# A nanobody against a DUF4160 protein, edit by edit

A tryptophan on a helix is the most distinctive residue of this site, which belongs to a DUF4160 domain-containing protein from Hyphomicrobiales. Around it lie polar and charged helical side chains and an aliphatic strand near the N terminus.

Target sequence: MPTIIVLGNVKIQIFGDDHAPPHFHIITPDGEALVRMADFRVLAGKVRGRDARRALQWASQHREDLIDAWRRYNSR

The starting binder was a 118-residue nanobody: QVQLQESGGGLVQAGGSLRLSCAGSGRSFSSSILAWFRQAPGKEREFVSSINKSGSSTVYRDSVKGRFTIARDNAANAVYLQMNSLKPEDTAVYYCAAIDLRALRTYWGQGTQVTVSS

The two are predicted to dock like this:
Amino acid sequence: MPTIIVLGNVKIQIFGDDHAPPHFHIITPDGEALVRMADFRVLAGKVRGRDARRALQWASQHREDLIDAWRRYNSR
Amino acid sequence: QVQLQESGGGLVQAGGSLRLSCAGSGRSFSSSILAWFRQAPGKEREFVSSINKSGSSTVYRDSVKGRFTIARDNAANAVYLQMNSLKPEDTAVYYCAAIDLRALRTYWGQGTQVTVSS
Repeated sequence: MPTIIVLGNVKIQIFGDDHAPPHFHIITPDGEALVRMADFRVLAGKVRGRDARRALQWASQHREDLIDAWRRYNSR
Repeated sequence: QVQLQESGGGLVQAGGSLRLSCAGSGRSFSSSILAWFRQAPGKEREFVSSINKSGSSTVYRDSVKGRFTIARDNAANAVYLQMNSLKPEDTAVYYCAAIDLRALRTYWGQGTQVTVSS
């Protein structure tokens, strides 16, 4: 599993798959959420707690790099 | 594929300053997001700061913002953390990390101890 960073108890992951739009996964001890990179809306699951909020803030500040990585792993 | 070595830690009095350095090797260093983390005894490793590939975007933990500055020098394969106005709560082992988005892997250094006495 391609974990990009761990922030407290929360992991950010990018997978290679066919699903659009560009997204990443937030993994917590309590579950998983899919977050759209364009606007950071939760597509599935739930984002809870201080560590998840910190993960979203980090992702937003590195958004361009995360989108480039997603496209690289999801290009044909 | 990236090897990282921190240096510059030590004992310093509250209010003092230290500059941490992290020397990288391997081609992926200059293409990685670089970060500093720290871990105090009995606590989980926590994020301190990160800087994107070009150096144009930086992120800081709220408790260090305005006191710590991250910088990178891709020609020297190095990342730095300037730590000013140090407090006893900054005492920890500081780790350098390289987040290689091409390999989807994060590489870690061995850590350097920073101790801030009151």

Nothing here was measured: all structures and binding outcomes are computational predictions. A script chose the edits and applied them to the best design so far, called the parent. Edited residues are always the binder's, and numbering runs sequentially along each chain, not by an antibody scheme.

## 1. S31->T + N52->D + K53->A + I99->F

These edits spanned all three CDRs. The starting nanobody had no reliable placement on the target, so the old residues had no assignable partners. Next to the parent, the variant was predicted to bind worse. It had no dependable pose either, and no single edit could be blamed.

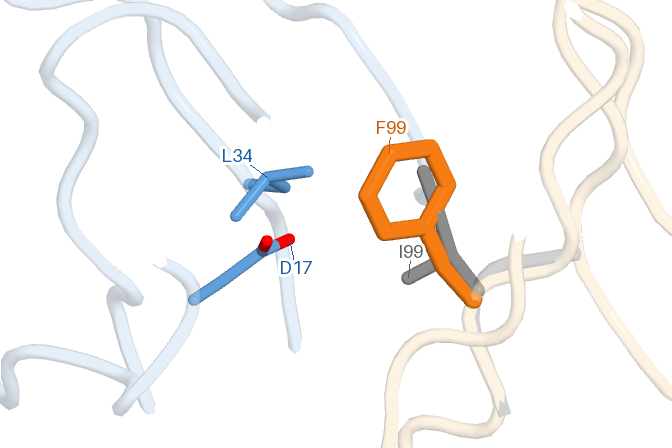
I99->F near target D17 and L34, with the old binder laid onto the new pose; old side chains are gray, new ones orange and target residues blue. These views use one predicted model apiece and draw its polar contacts as dashes; only those that persist from model to model count as bonds in the text.

## 2. T106->V

T106 in CDR3, with no known partner, traded its hydroxyl for a methyl group. Predicted binding under T106->V was impaired. The pose stayed uncertain, so contacts offered no explanation.

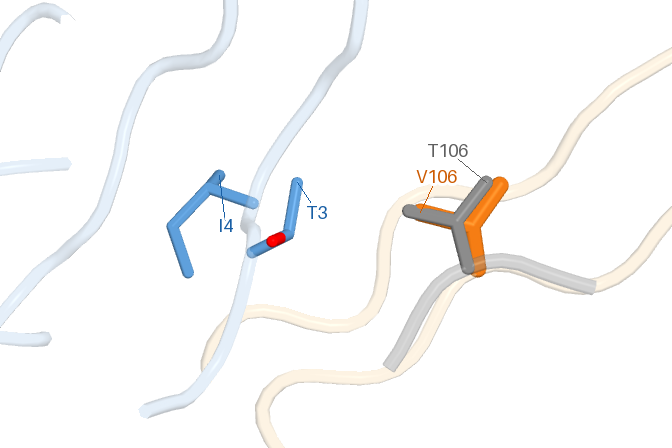
T106->V with target T3 and I4.

## 3. I99->H

I99, also in CDR3 and without defined contacts, became a polar aromatic. With I99->H, computed binding came out weaker than for the parent. Again there was no trustworthy interface to interpret.

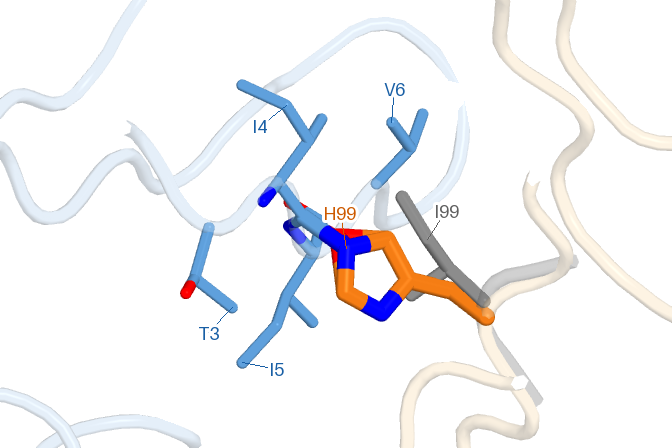
I99->H with target T3, I4, I5 and V6, the old binder laid onto the new pose.

## 4. T106->L

The still unplaced T106 became a longer hydrophobic residue. The T106->L variant was predicted to bind about as well as the parent. Its pose remained unresolved, and the edit was not kept.

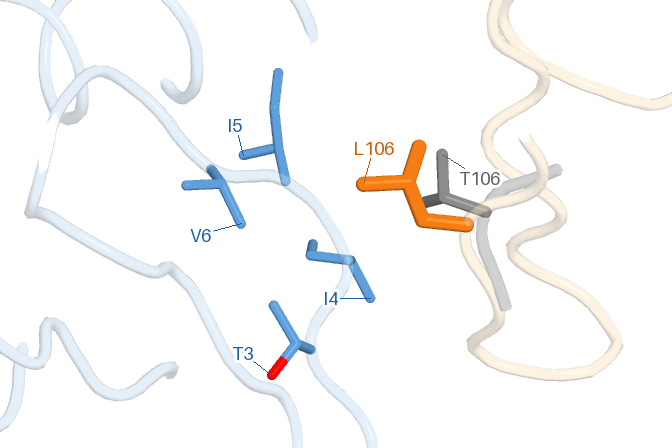
T106->L with target T3, I4, I5 and V6.

## 5. S57->D

S57 in CDR2, whose partners were unknown, became an acid. Modelled binding under S57->D was impaired. Without a settled pose, the cause was unclear.

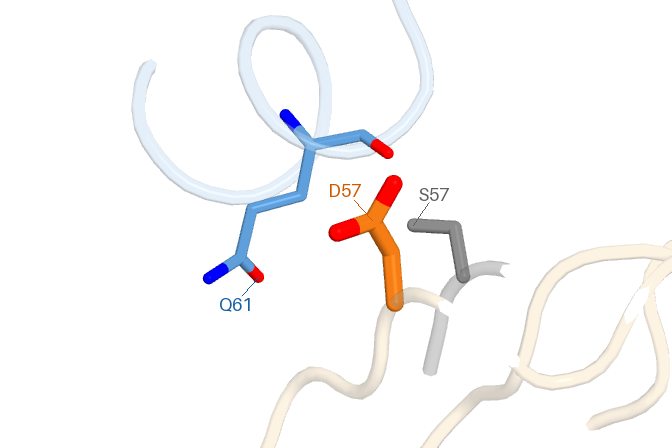
S57->D with target Q61.

## 6. K53->H + S57->Y + L104->I + T106->P

CDR2 gained two aromatic rings, and CDR3 an isoleucine and a proline, all at positions without established contacts. Predicted binding came out weaker than for the parent. The variant also docked unreliably, and the starting sequence remained the parent.

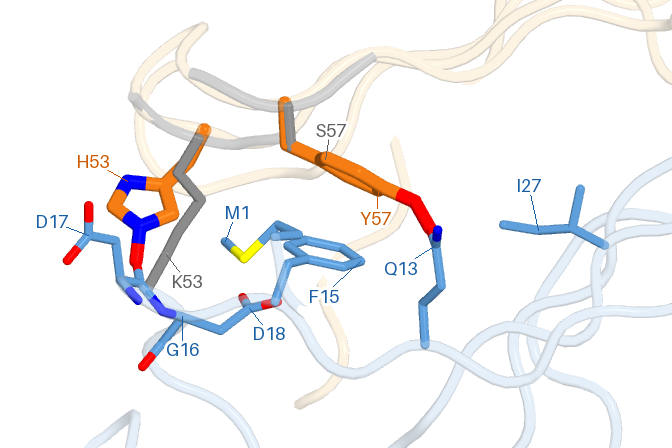
S57->Y + K53->H near target Q13, F15, D17, D18 and I27, the old binder laid onto the new pose.

## 7. N52->S

N52 in CDR2, likewise without an assigned partner, was shortened to serine. Next to the parent, the N52->S variant was predicted to bind better, and it became the new parent.

A credible pose now appeared, with CDR1 and CDR2 against the helical face bearing target W58, and CDR3 reaching the N-terminal strand. S52 itself only grazed target H62 and D65. Its contribution was probably indirect: a smaller side chain may have let its neighbours settle against the helix.

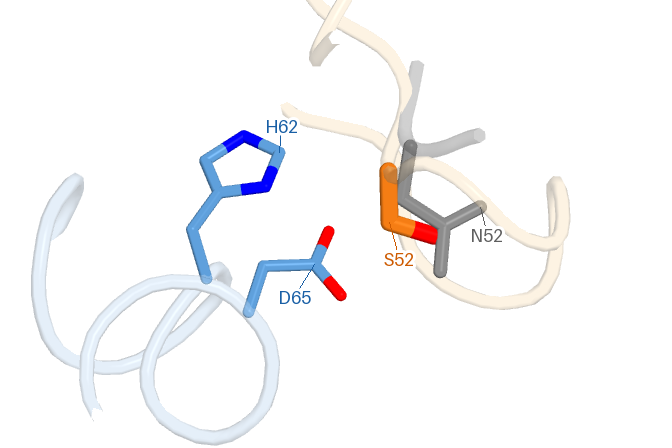
N52->S with target H62 and D65.

## 8. I33->N + S52->H + S57->H + T106->Q

I33 in CDR1 had packed against target W58, H62 and D65, and S52 had brushed the last two. S57 had hydrogen-bonded to the side chain and backbone of target Q61, and T106 to the backbone of target I4.

Predicted binding under these edits was severely impaired, and the pose was no longer reliable. Losing a hydrophobic contact and crowding small polar positions were both plausible causes, but could not be separated.

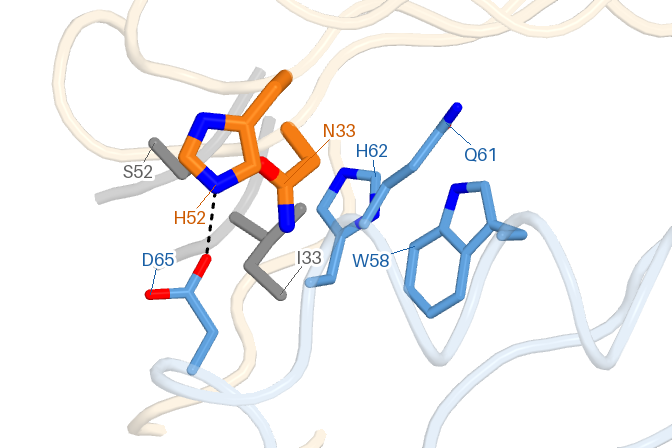
I33->N + S52->H with target W58, Q61, H62 and D65.

## 9. I51->V

I51 in CDR2 had made only marginal contact with target H62. With I51->V, computed binding came out about equal to the parent's. Valine kept that light touch, while elsewhere binder R61 came near the like-charged target R54. The missing carbon seemed to matter little, and the edit was not kept.

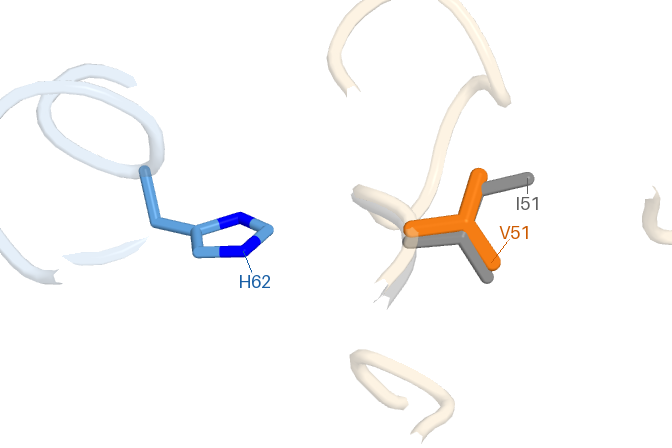
I51->V with target H62.

## 10. I33->A + S50->G + I99->R + L104->F

I33 had rested on the target helix, and S50 in CDR2 had hydrogen-bonded to target W58 and H62. In CDR3, I99 had packed on target I4, I5 and W58, and L104 on target P2, I14 and Y73.

The variant was predicted to bind far worse than the parent, and lost its defined pose. Stripping two side chains from the tryptophan while bringing a charge into hydrophobic surroundings was probably too much, though the individual costs were unknown.

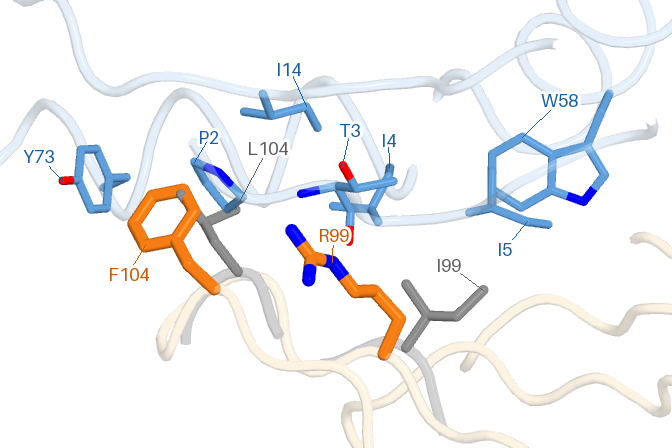
I99->R + L104->F with target P2, I4, I5, I14, W58 and Y73, the variant laid onto the earlier pose.

## 11. I33->Y + I51->L + K53->E + L101->G

I33 and I51 had both met target H62. K53 in CDR2 had packed on target D65, made a backbone hydrogen bond with it and formed a salt bridge to target D68, despite lying near target R72. L101 in CDR3 had packed on target I4, D65, L66 and A69.

Modelled binding was heavily impaired, with no dependable pose left. Reversing a charge beside two aspartates was an obvious suspect, but so were the added bulk at binder position 33 and the missing leucine.

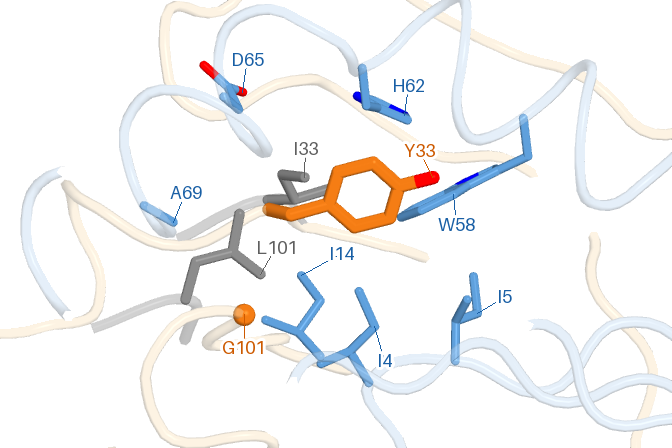
I33->Y + L101->G with target I4, W58, H62, D65 and A69, the variant laid onto the earlier pose.

## 12. I33->L + I51->E + I99->P + R102->H

I33 and I99 had shared target W58, whereas I51 only skimmed target H62, and R102 in CDR3 target Y73. With these edits, predicted binding came out far weaker than for the parent, and the placement became uncertain. Proline might have distorted CDR3, or glutamate disturbed a normally inward-facing position; neither was tested alone.

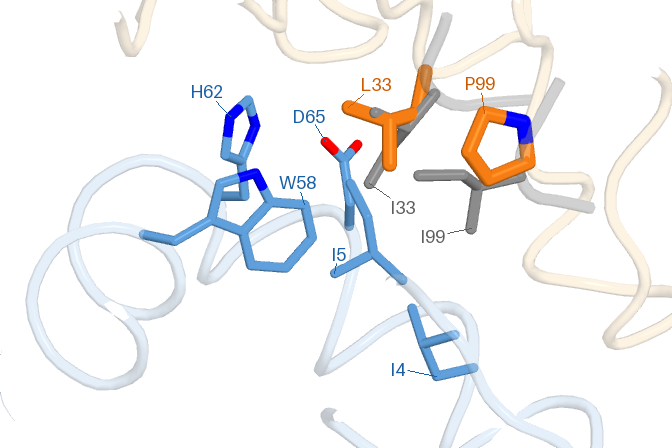
I33->L + I99->P with target I4, I5, W58, H62 and D65.

## 13. S50->F

This edit put an aromatic ring in place of the serine that hydrogen-bonded to target W58 and H62. Next to the parent, the S50->F variant was predicted to bind far worse, and it had no reliable pose. Phenylalanine could not replace the hydroxyl's bonds and probably did not fit against the two target rings.

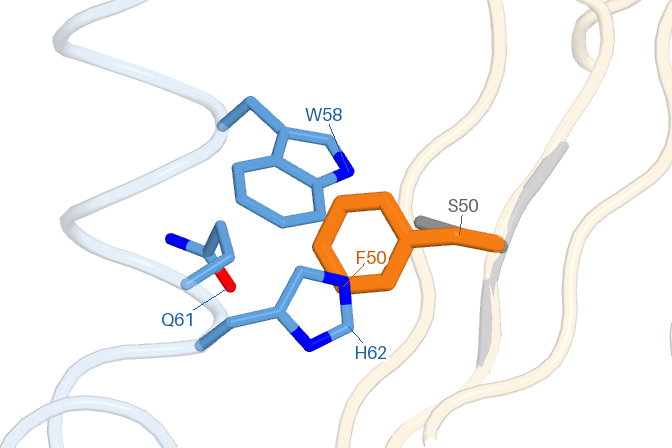
S50->F with target W58, Q61 and H62, the variant laid onto the earlier pose.

## 14. S50->L

The same hydrogen-bonding serine became a flexible aliphatic residue. Computed binding under S50->L was greatly impaired, and the pose again became uncertain. Both substitutions suggested a need for something small and polar, although they did not distinguish crowding from lost hydrogen bonds.

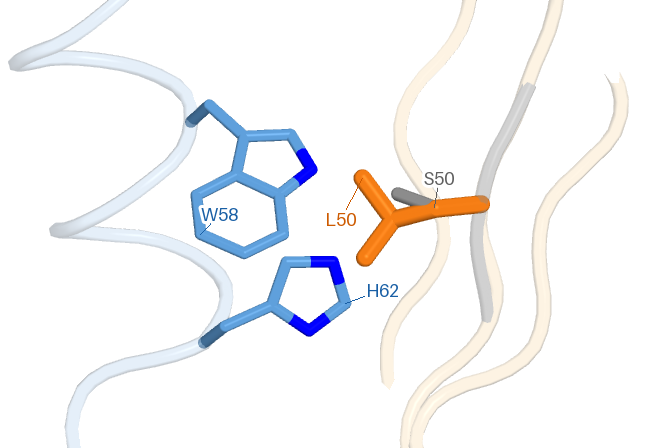
S50->L with target W58 and H62, the variant laid onto the earlier pose.

## 15. I51->V + S54->Y + S57->G + R102->Y

I51 and R102 had lightly touched target H62 and Y73, respectively. S54 in CDR2 had no steady partner, and S57 had hydrogen-bonded to target Q61. With these edits, predicted binding came out stronger than for the parent, and all four were carried forward.

Binder Y54 packed on target E64 and hydrogen-bonded to target D68, while binder Y102 lay against target A69 and R72. V51 still grazed target H62. G57 gave up the serine's hydrogen bonds, only brushing target Q61 and H62, and binder I99 lost its packing on target W58.

The tyrosines were the likeliest contributors, since their rings can cover the aliphatic stems of charged residues while their hydroxyls remain available for bonding. Removing an arginine near target R72 may also have helped. Only I51->V had been tried alone, and it had been neutral.

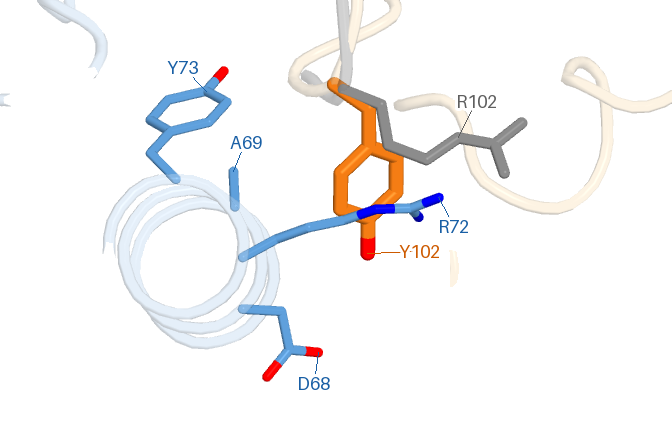
R102->Y with target D68, A69, R72 and Y73.

## 16. I99->S

In this parent, I99 packed only on target I4. The I99->S variant was predicted to bind better, and it became the parent.

S99 hydrogen-bonded to the backbone of target I4, although binder L101 lost its packing on target L66, and binder Y102 on target A69. A short hydroxyl side chain apparently suited the strand's exposed backbone better than a hydrophobic one. Polarity alone may not suffice, since the bulkier histidine had fared worse, albeit in the unsettled starting design.

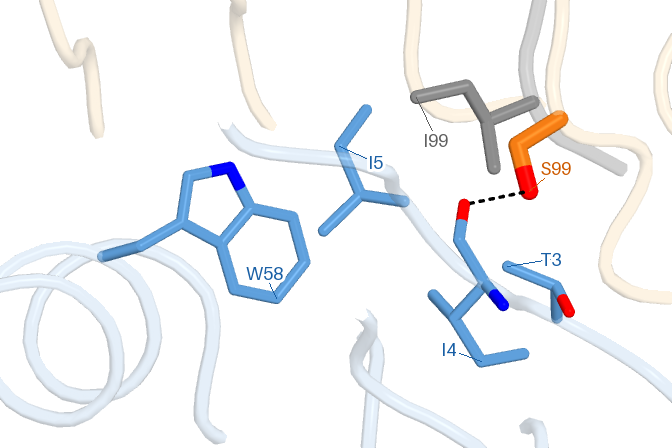
I99->S with target T3, I4, I5 and W58.

## 17. T106->L

By now T106 had only glancing contact with target T3 and I4, without its earlier hydrogen bond. Predicted binding under T106->L was improved, and the edit was kept.

Leucine extended that light contact to target V6, and binder framework residue F37 gained packing on the same valine. Better coverage of the hydrophobic strand was the likely benefit. In the starting design, leucine had been neutral and the shorter valine unfavourable, so the gain probably depended on both reach and an established pose.

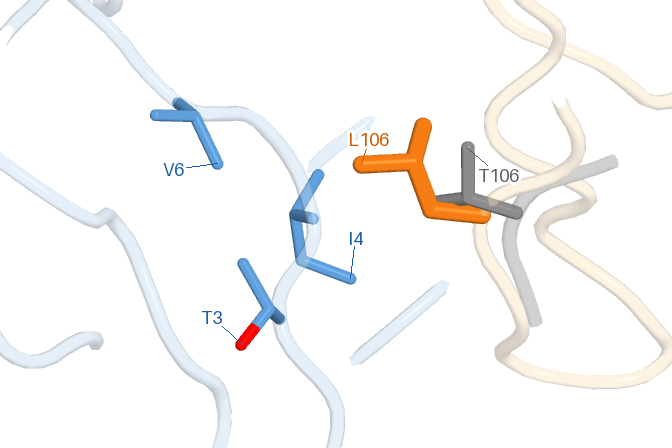
T106->L with target T3, I4 and V6.

## 18. G57->D

G57 had sat at the fringe of target Q61 and H62. With G57->D, computed binding came out far weaker than for the parent.

Aspartate touched the same residues just as lightly. Binder Y54, however, lost its packing on target E64 and D68 and its hydrogen bond to the latter. New packing of binder L101 on target A69, and binder L106 on target I5, did not compensate. Aspartate had also been unfavourable here in design 5, so an extra negative charge near this acidic helix may have been the problem, perhaps compounded by losing glycine's flexibility.

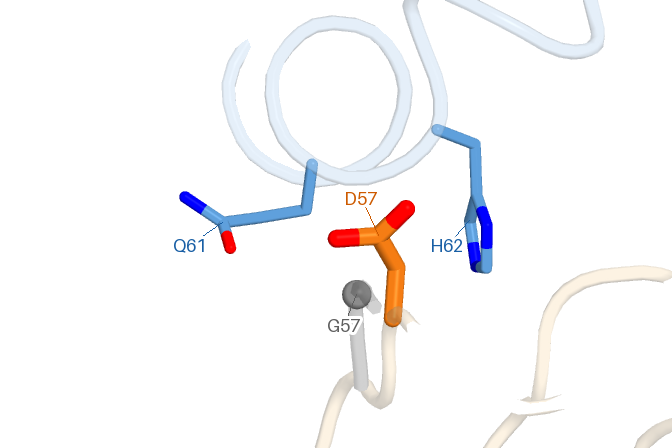
G57->D with target Q61 and H62.

## 19. I33->W

I33, packed against target W58, H62 and D65, was replaced by the largest side chain. Next to the parent, the I33->W variant was predicted to bind far worse.

Tryptophan kept those partners and also reached target I4 and I5, while binder T58 gained a backbone hydrogen bond with target Q61. But binder F37 came off target V6, and binder Y54 lost both its packing and its hydrogen bond with target D68. The indole probably acted as a wedge, making contacts of its own while displacing those on either side.

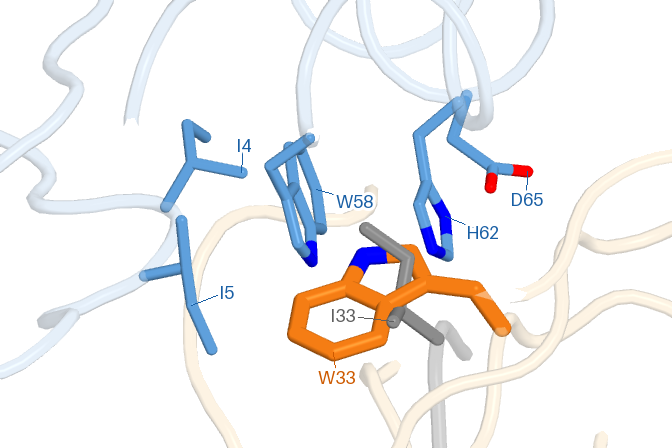
I33->W with target I4, I5, W58, H62 and D65.

## What this target wants from a binder

The best design overall was design 17, carrying I51->V + N52->S + S54->Y + S57->G + I99->S + R102->Y + T106->L. It had a confidently modelled interface and was predicted to bind far better than the start.

Final sequence: QVQLQESGGGLVQAGGSLRLSCAGSGRSFSSSILAWFRQAPGKEREFVSSVSKYGSGTVYRDSVKGRFTIARDNAANAVYLQMNSLKPEDTAVYYCAASDLYALRLYWGQGTQVTVSS

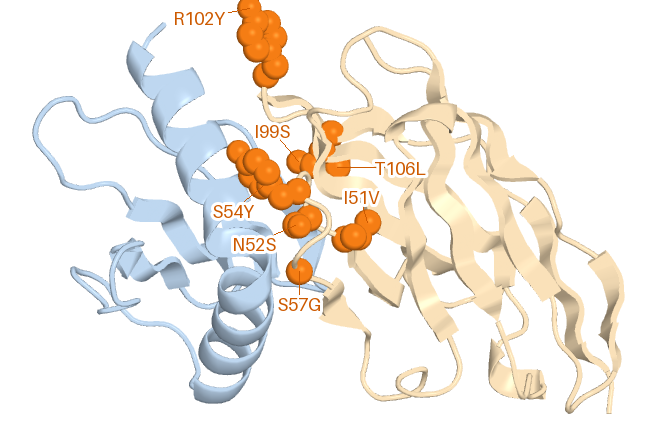
The final complex, with the target pale blue, the binder pale orange and side chains that differ from the start shown as orange spheres.

The predictions favoured a close fit around target W58. Binder I33, F47 and V59 packed against it, while binder S50 hydrogen-bonded to it and to target H62. Position 33 suited a medium-sized branched hydrophobe, and positions 50 and 52 suited serine.

Along the target's N-terminal strand, they favoured hydrophobic cover from binder F37 on I5 and V6, binder F47 on L7, and a leucine at binder position 106. A small hydroxyl at binder position 99 served the backbone of target I4.

On the charged helical face, the favoured design set binder K53 against target D65 and D68, binder Y54 against target E64 and D68, and binder Y102 against target R72. Binder L101 packed on target D65, and binder L104 on target P2, A69, R72 and Y73. These preferences were less certain, because none of those positions was edited alone.

The predictions argued against large hydrophobes at binder position 50, tryptophan at 33 and aspartate at 57. Added bulk looked most promising at the lightly engaged margins of the interface, and costly in the close packing around the target's tryptophan.